# Supplementary Note: Mutational Analysis of an Antibody Fv Against a *Streblomastix strix* Trafficking Protein Particle Complex Subunit

The target was a trafficking protein particle complex subunit from *Streblomastix strix*.

Target sequence: MVGLSSLWIISSSGSLIYKKDFGKVPPLSETDVLIIGSIFFSQHIISKRWSPVPNSTSGFETIETDEFRVQCLLTPTDITFFIVADLDAKNLQLILQKVYEHYSDYVNKNPFYIPGQPIKCPMFDQKIALLQ

Starting template, an antibody Fv with each chain numbered sequentially: VH: EVQLQESGPSLVKPSQTLSLTCSVTGDSVTRSIQSWIRKFPGNKLEYMGYIFSKEFLNYHPSLKSRISITRDTSKNQYYLQLNSVTTEDTATYYCASSGIEVWGAGTTVTVSS VL: DIVLTQSPATLSVTPGDSVSLSCRASQSVRNMLHWYQQKSHESPRLLIKYATELVSGIPSRFSGSGSGTDFTLSINSVETEDFGMYFCQQLGSPNLTFGGGTKLEIK

Folding the sequences together gives this model.
Amino acid sequence: MVGLSSLWIISSSGSLIYKKDFGKVPPLSETDVLIIGSIFFSQHIISKRWSPVPNSTSGFETIETDEFRVQCLLTPTDITFFIVADLDAKNLQLILQKVYEHYSDYVNKNPFYIPGQPIKCPMFDQKIALLQ
Amino acid sequence: EVQLQESGPSLVKPSQTLSLTCSVTGDSVTRSIQSWIRKFPGNKLEYMGYIFSKEFLNYHPSLKSRISITRDTSKNQYYLQLNSVTTEDTATYYCASSGIEVWGAGTTVTVSS
Amino acid sequence: DIVLTQSPATLSVTPGDSVSLSCRASQSVRNMLHWYQQKSHESPRLLIKYATELVSGIPSRFSGSGSGTDFTLSINSVETEDFGMYFCQQLGSPNLTFGGGTKLEIK
Repeated sequence: MVGLSSLWIISSSGSLIYKKDFGKVPPLSETDVLIIGSIFFSQHIISKRWSPVPNSTSGFETIETDEFRVQCLLTPTDITFFIVADLDAKNLQLILQKVYEHYSDYVNKNPFYIPGQPIKCPMFDQKIALLQ
Repeated sequence: EVQLQESGPSLVKPSQTLSLTCSVTGDSVTRSIQSWIRKFPGNKLEYMGYIFSKEFLNYHPSLKSRISITRDTSKNQYYLQLNSVTTEDTATYYCASSGIEVWGAGTTVTVSS
Repeated sequence: DIVLTQSPATLSVTPGDSVSLSCRASQSVRNMLHWYQQKSHESPRLLIKYATELVSGIPSRFSGSGSGTDFTLSINSVETEDFGMYFCQQLGSPNLTFGGGTKLEIK
């Protein structure tokens, strides 16, 4: 088990559009997540070009606290993926790449999905539930 | 529920260091961003800075040379240290957590001779 | 730093009036703007988060609107308990900043 606590997806407008609680350590507050995302956005956009393929480390950032690890991914369309996990969790970057692929396949390509709105895609929910 | 309480001196002399403590109950200081904010006479608010981890913190640029925010996870407390205070540092000081959604009661600090 | 300009500085009204308070940012903060109320001798209280989201337990007479650089807090039918200071606060950059405040007072 990879020890996931929560997954958060933040739209380009700054709205929370997805939250998944994996039932472990209580997640950060929404405002904490958004502050961390804003810091990450400011630092990363200034310095680097984003890439969804691991030919560079652009778009990824890892933050550790005393209790948990936070992995962030900022996409070229300014959507932020944010996963909270155990300190000993591994492969969070690969897990977030998989999440982004599922987002692309089941949310972004859904003709009925309106960008910026909460994600209500059952297939996406199923794929995210399998990450555990 | 999260509760925060500031403590420290109410009077500090110019050029001294102001030291304040925020005691947190109802959650761990390691699980959220912990902030210091102050309100000047005249009702102006200033966000002084925050700490999330030893390596993830930020200070207001105007305070950067004289501010320090630290924490003690075993006591569930975090601290403000402001060096070389002047009368312009007279304010009510608040601690806040959960991304500044939850505020302490505030403590008024006067800097005067 | 992102500067938040609130207007008016003071707004004198009679209970029952409806009012709008303005907050303008020096650059876009998207929807990353909060509104606070602070009554005398109290800590600030969060009213609206992310420009438009009413906080649980806050009366529905409060509402927020706007995005980008122009934001409005509206109070429909002001009550006597609403008098006090109102601040906007942005989270669109790492250096969080507050507006100068609007004082809502009885006419």

All structures and all statements about binding come from a structure prediction model; nothing here was measured in an assay.

## 1. Heavy-chain F52R

Evaluated heavy-chain F52R. This mutant was predicted to bind far more weakly than the template, which was left unchanged. F52, in CDR-H2, had rested against target residues L28, I36, I63, T65 and F68, a largely nonpolar group. R52 had no reliably modelled position there. The likely reason is that a charged, strongly hydrated side chain was poorly suited to surroundings that had accommodated an aromatic ring.

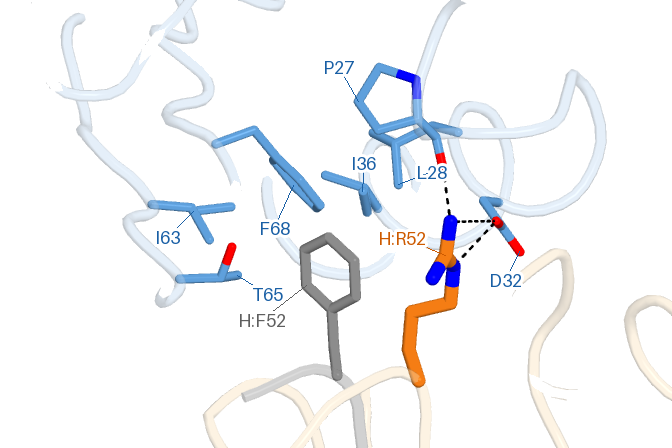
Close-up of heavy-chain F52R, with the old side chain in gray, the new one in orange and target residues including L28, I36, I63 and F68 in blue. Here and below, any dashes link polar atoms that lie close in one sampled model; a bond that most other predictions lack is treated as absent in the text.

## 2. Heavy-chain R31Y + F52Y

Model output for heavy-chain R31Y + F52Y: impaired predicted binding to the target, by a plain margin. The template was retained. In CDR-H1, R31 had formed a salt bridge with target E67, while F52 had occupied the nonpolar site described above. Neither new tyrosine was placed with confidence. The hydroxyl of Y52 may have been unwelcome among greasy target residues, but the two mutations were made together and their effects cannot be separated.

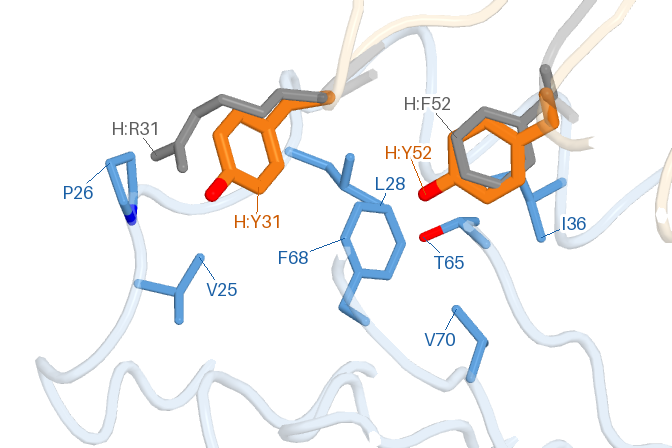
Close-up of heavy-chain R31Y and F52Y, with target residues including L28, I36, T65 and F68.

## 3. Light-chain N31R + L96F

Light-chain N31R + L96F was evaluated for its effect on binding to the target, and the predicted call was strongly favorable. Both mutations were carried into the template. N31, in CDR-L1, had paired with target S13 backbone to backbone, touched G14 and hydrogen-bonded to S15. R31 lay along S13, G14 and S15, and its side chain hydrogen-bonded to S15 and to the backbone of G14. In CDR-L3, L96 had made no lasting target contact, whereas F96 reached I35 and I39. The larger side chains probably helped by covering more of the target, although the share owed to each is unknown.

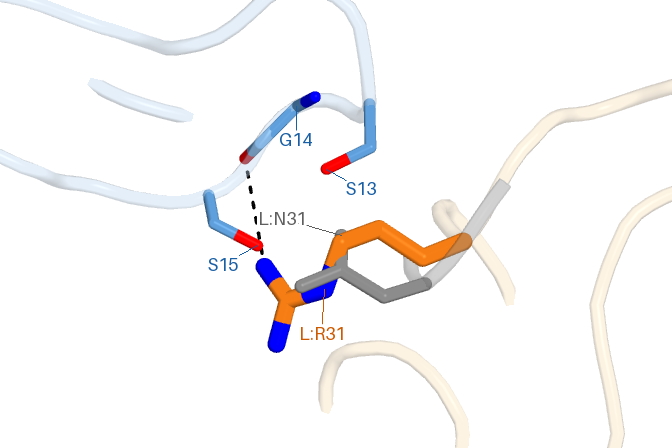
Close-up of light-chain N31R, with target residues S13, G14 and S15.

## 4. Heavy-chain S98D + light-chain Y50N

Evaluated heavy-chain S98D + light-chain Y50N. This mutant was predicted to bind more weakly than the template, which was not altered. Heavy-chain S98, in CDR-H3, had made only marginal contact with target T31 and D32. D98 gained a backbone hydrogen bond to S29 but brought a negative charge close to D32. Light-chain Y50, in CDR-L2, had hydrogen-bonded to the backbone of T31 and covered L34; N50 kept L34 and bonded instead to the backbones of G14 and L16. Light-chain R31 also lost its contacts with G14 and S15. Repulsion between D98 and D32 is a plausible cost, but the pair was not resolved into its parts.

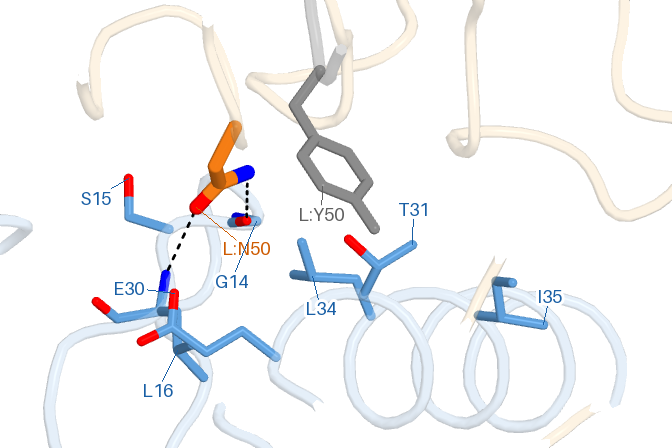
Close-up of light-chain Y50N, with target residues including G14, L16, T31 and L34.

## 5. Heavy-chain S53H

Model output for heavy-chain S53H: severely impaired predicted binding to the target. The template stayed as it was. S53, in CDR-H2, had used its side chain to hydrogen-bond to the backbone of target E64 while touching T65. H53 exchanged this for a hydrogen bond to D66 and contacts with T65, E67 and F68. Elsewhere, heavy-chain I33 lost I36, F52 lost I63 and F56 lost I39. The bulk of histidine may have disturbed these nonpolar neighbors, outweighing its own new contacts.

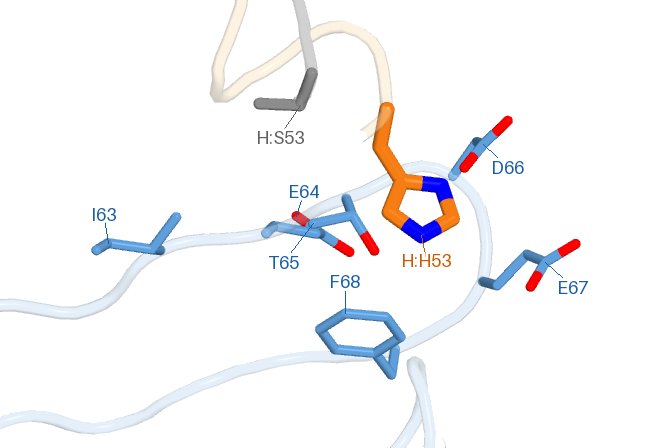
Close-up of heavy-chain S53H, with target residues including E64, T65, D66, E67 and F68.

## 6. Heavy-chain I33K + light-chain Y50S

Heavy-chain I33K + light-chain Y50S was evaluated for its effect on binding to the target, and the predicted call was unfavorable. The mutations were not kept. I33, in CDR-H1, had sat against target I35 and I36; K33 contacted L28, D32 and F68 instead. Light-chain Y50 had covered L34 and bonded to the backbone of T31, whereas S50 left only a trace of contact with L34. Heavy-chain Y50 gained a hydrogen bond to D32 and contacts with I35 and I36, without rescuing the prediction. Replacing a nonpolar side chain with a charged one, and a large side chain with a small one, may both have contributed.

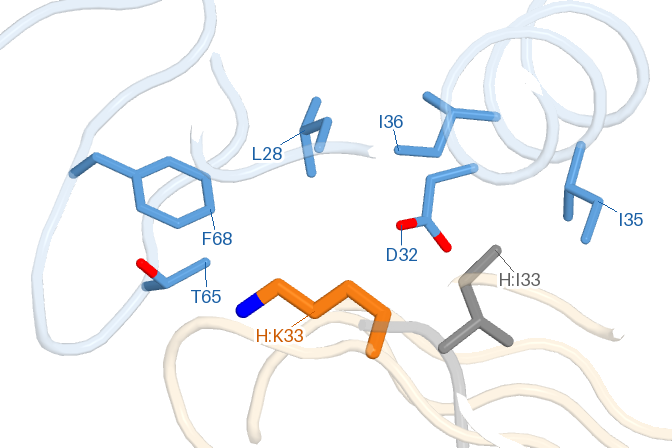
Close-up of heavy-chain I33K, with target residues including D32, I35, I36 and F68.

## 7. Light-chain K49D + L91K

Evaluated light-chain K49D + L91K. This mutant was predicted to bind more weakly than the template, which remained in place. K49, a framework residue, had hydrogen-bonded to target T31; D49 made no stable contact. In CDR-L3, K91 preserved both features of L91, namely contact with I35 and a backbone hydrogen bond to S38. The heavy-chain G99 backbone hydrogen bond to D32 disappeared. Holding a charged lysine against nonpolar I35 was probably costly, but the contribution of K49D was not isolated.

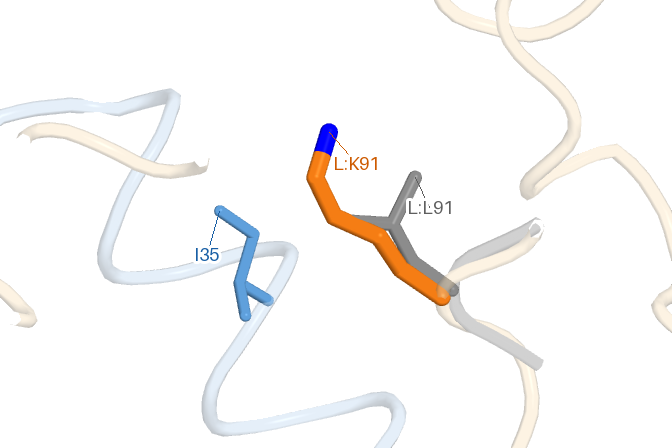
Close-up of light-chain L91K, with target residue I35.

## 8. Heavy-chain E55K

Model output for heavy-chain E55K: improved predicted binding to the target, by a plain margin. K55 entered the template. Neither E55 nor K55, in CDR-H2, made a lasting target contact, and two hydrogen bonds elsewhere were lost: heavy-chain G99 to D32 and light-chain K49 to T31. The contacts therefore do not explain the gain. Reversing the charge may have eased longer-range repulsion from acidic target residues such as E64, D66 and E67.

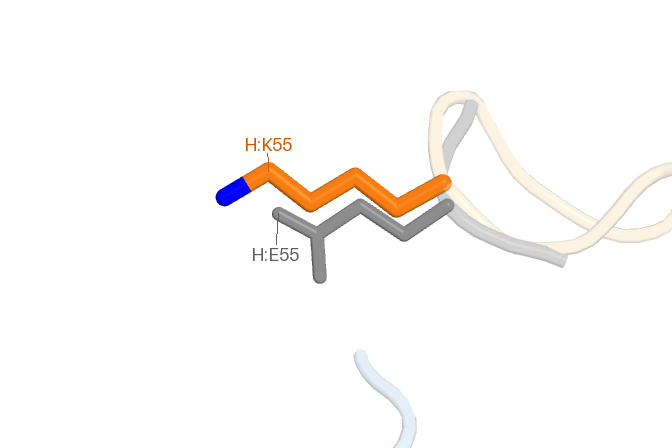
Close-up of heavy-chain E55K, with no target residue close enough to be drawn.

## 9. Heavy-chain Q34W + I100S

Heavy-chain Q34W + I100S was evaluated for its effect on binding to the target, and the predicted call was favorable. Both mutations were added to the template. Position 34 lies in CDR-H1 and position 100 in CDR-H3, and neither made a steady target contact before or after the change. Heavy-chain R31 gained contacts with E67 and F68, while light-chain Y50 lost its hydrogen bond to the backbone of T31. These shifts do not clearly account for the improvement, nor can it be assigned to one mutation.

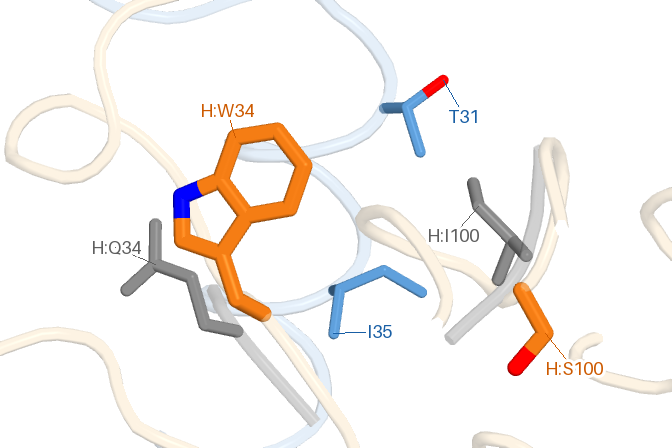
Close-up of heavy-chain Q34W and I100S, with target residues T31 and I35.

## 10. Light-chain P94Y

Evaluated light-chain P94Y. This mutant was predicted to bind about as strongly as the template, in which P94 was retained. Proline and tyrosine at this CDR-L3 position both rested against target I39, and the only other change was the loss of contact between heavy-chain R31 and F68. The preserved contact with I39 probably explains the small effect.

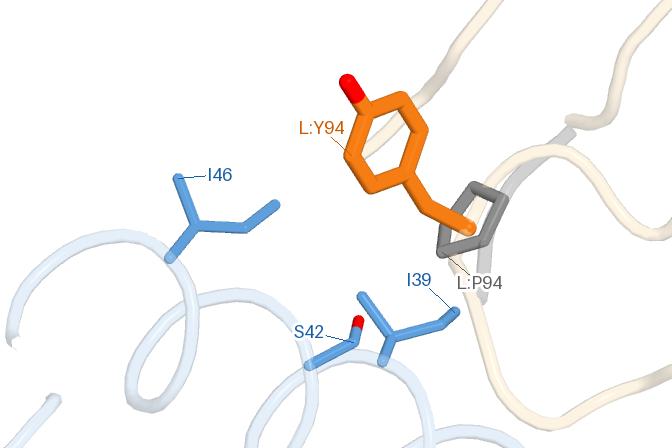
Close-up of light-chain P94Y, with target residues I39, S42 and I46.

## 11. Heavy-chain S32A + light-chain R30V

Model output for heavy-chain S32A + light-chain R30V: severely impaired predicted binding to the target. The template was unchanged. Heavy-chain S32, in CDR-H1, had hydrogen-bonded to target D32, which A32 only grazed. Light-chain R30, in CDR-L1, had hydrogen-bonded to the backbone of S12 and covered S13 and F41; V30 kept S13 alone. Both mutations removed polar groups that had been hydrogen-bonded to the target, a likely cause of the loss, though its division between them is unknown.

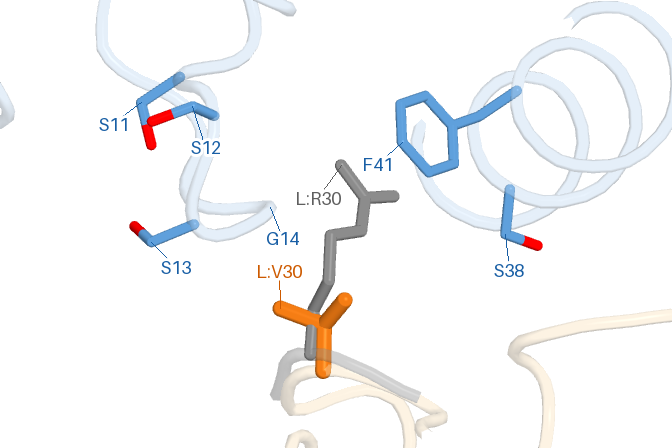
Close-up of light-chain R30V, with target residues including S12, S13 and F41.

## 12. Heavy-chain R31S + F52L

Heavy-chain R31S + F52L was evaluated for its effect on binding to the target, and the predicted call was neutral. The template kept R31 and F52. S31 gave up the salt bridge with target E67 and retained only faint contacts around it. L52 still met I36 and T65 but lost L28, I63 and F68. Leucine's nonpolar character may have preserved enough of the fit, although a compensating effect between the two mutations cannot be excluded.

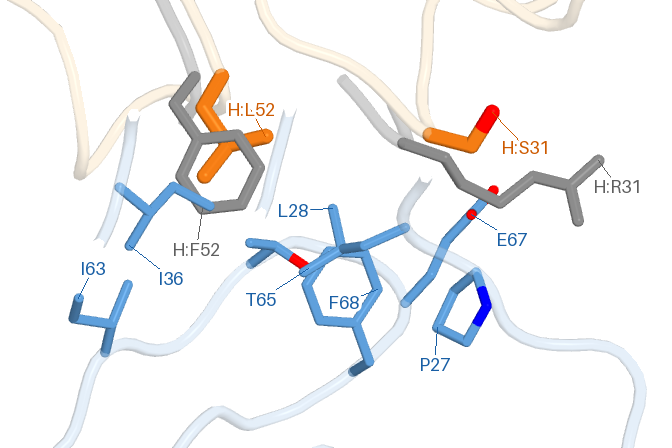
Close-up of heavy-chain R31S and F52L, with target residues including I36, I63, T65, E67 and F68.

## 13. Heavy-chain T30V + light-chain Y50W

Evaluated heavy-chain T30V + light-chain Y50W. This mutant was predicted to bind about as strongly as the template, which was left as it stood. Heavy-chain T30, in CDR-H1, had hydrogen-bonded to target E67; V30 merely touched it. Light-chain W50 kept the contact with L34 and added T31. The broad aromatic surface of tryptophan may have offset the lost hydrogen bond, but the pair does not show this directly.

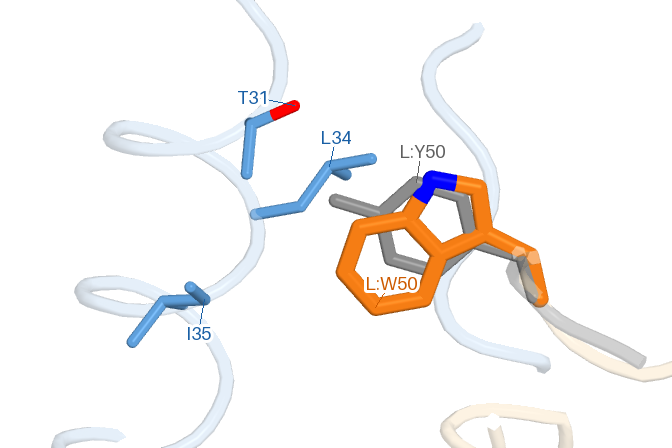
Close-up of light-chain Y50W, with target residues T31, L34 and I35.

## 14. Heavy-chain R31I

Model output for heavy-chain R31I: essentially unaltered predicted binding to the target. R31 stayed in the template. Arginine had bridged to target E67 and touched P27, E67 and F68. I31 lost the salt bridge and P27 but still lay against E67 and F68. Nonpolar contact with F68 may have compensated for the missing charge pair.

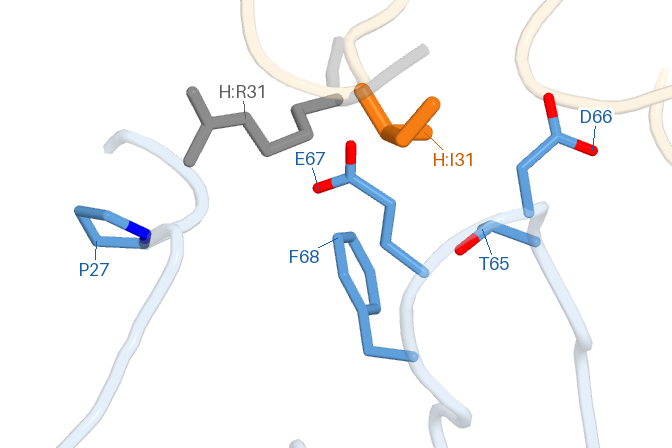
Close-up of heavy-chain R31I, with target residues including P27, E67 and F68.

## Final design

The best design was the template carrying heavy-chain Q34W, E55K and I100S with light-chain N31R and L96F. It was predicted to bind far more strongly than the starting antibody.

Final sequence: VH: EVQLQESGPSLVKPSQTLSLTCSVTGDSVTRSIWSWIRKFPGNKLEYMGYIFSKKFLNYHPSLKSRISITRDTSKNQYYLQLNSVTTEDTATYYCASSGSEVWGAGTTVTVSS VL: DIVLTQSPATLSVTPGDSVSLSCRASQSVRRMLHWYQQKSHESPRLLIKYATELVSGIPSRFSGSGSGTDFTLSINSVETEDFGMYFCQQLGSPNFTFGGGTKLEIK

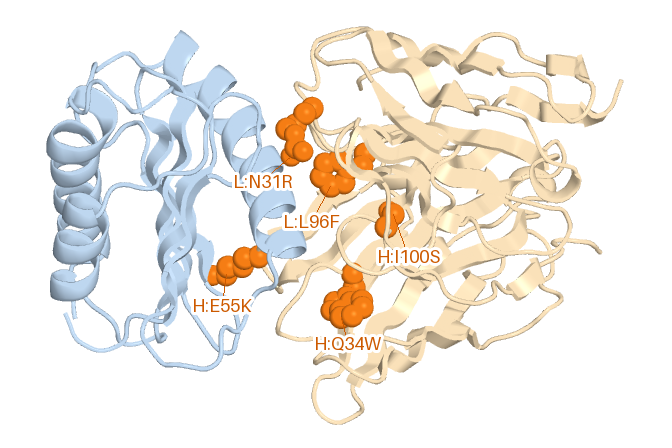
The whole final complex, with the target in pale blue, the binder in pale orange and the side chains that differ from the start as orange spheres.

## What this target wants from a binder

The predictions favored a nonpolar heavy-chain core facing target I35, I36, I39, I63 and F68. Position 52 suited phenylalanine; leucine was tolerated alongside R31S, arginine was strongly disfavored, and tyrosine appeared only in a weaker pair. I33 belonged to the same core, and lysine there also came in a weaker pair. Beside it, position 53 favored a small serine over histidine.

On the light chain, the predictions favored arginine at 31 with phenylalanine at 96, a pair never separated. L91 suited its place against I35. Position 50 accepted tyrosine or, in a neutral pair, tryptophan, whereas asparagine and serine occurred only in weaker pairs. Position 94 tolerated proline or tyrosine.

Polar contacts mattered selectively. Keeping heavy-chain S32 and light-chain R30 is advisable, since losing both was very costly in the model. The salt bridge from heavy-chain R31 to E67 seemed dispensable, as isoleucine did equally well.

The target's acidic residues, D32, E64, D66 and E67, make added negative charge on the binder a risk. Heavy-chain E55K supports this most directly; S98D and K49D agree but were each tested with a second mutation. The gain from heavy-chain Q34W + I100S remains unexplained by contacts and is best treated as a property of the pair.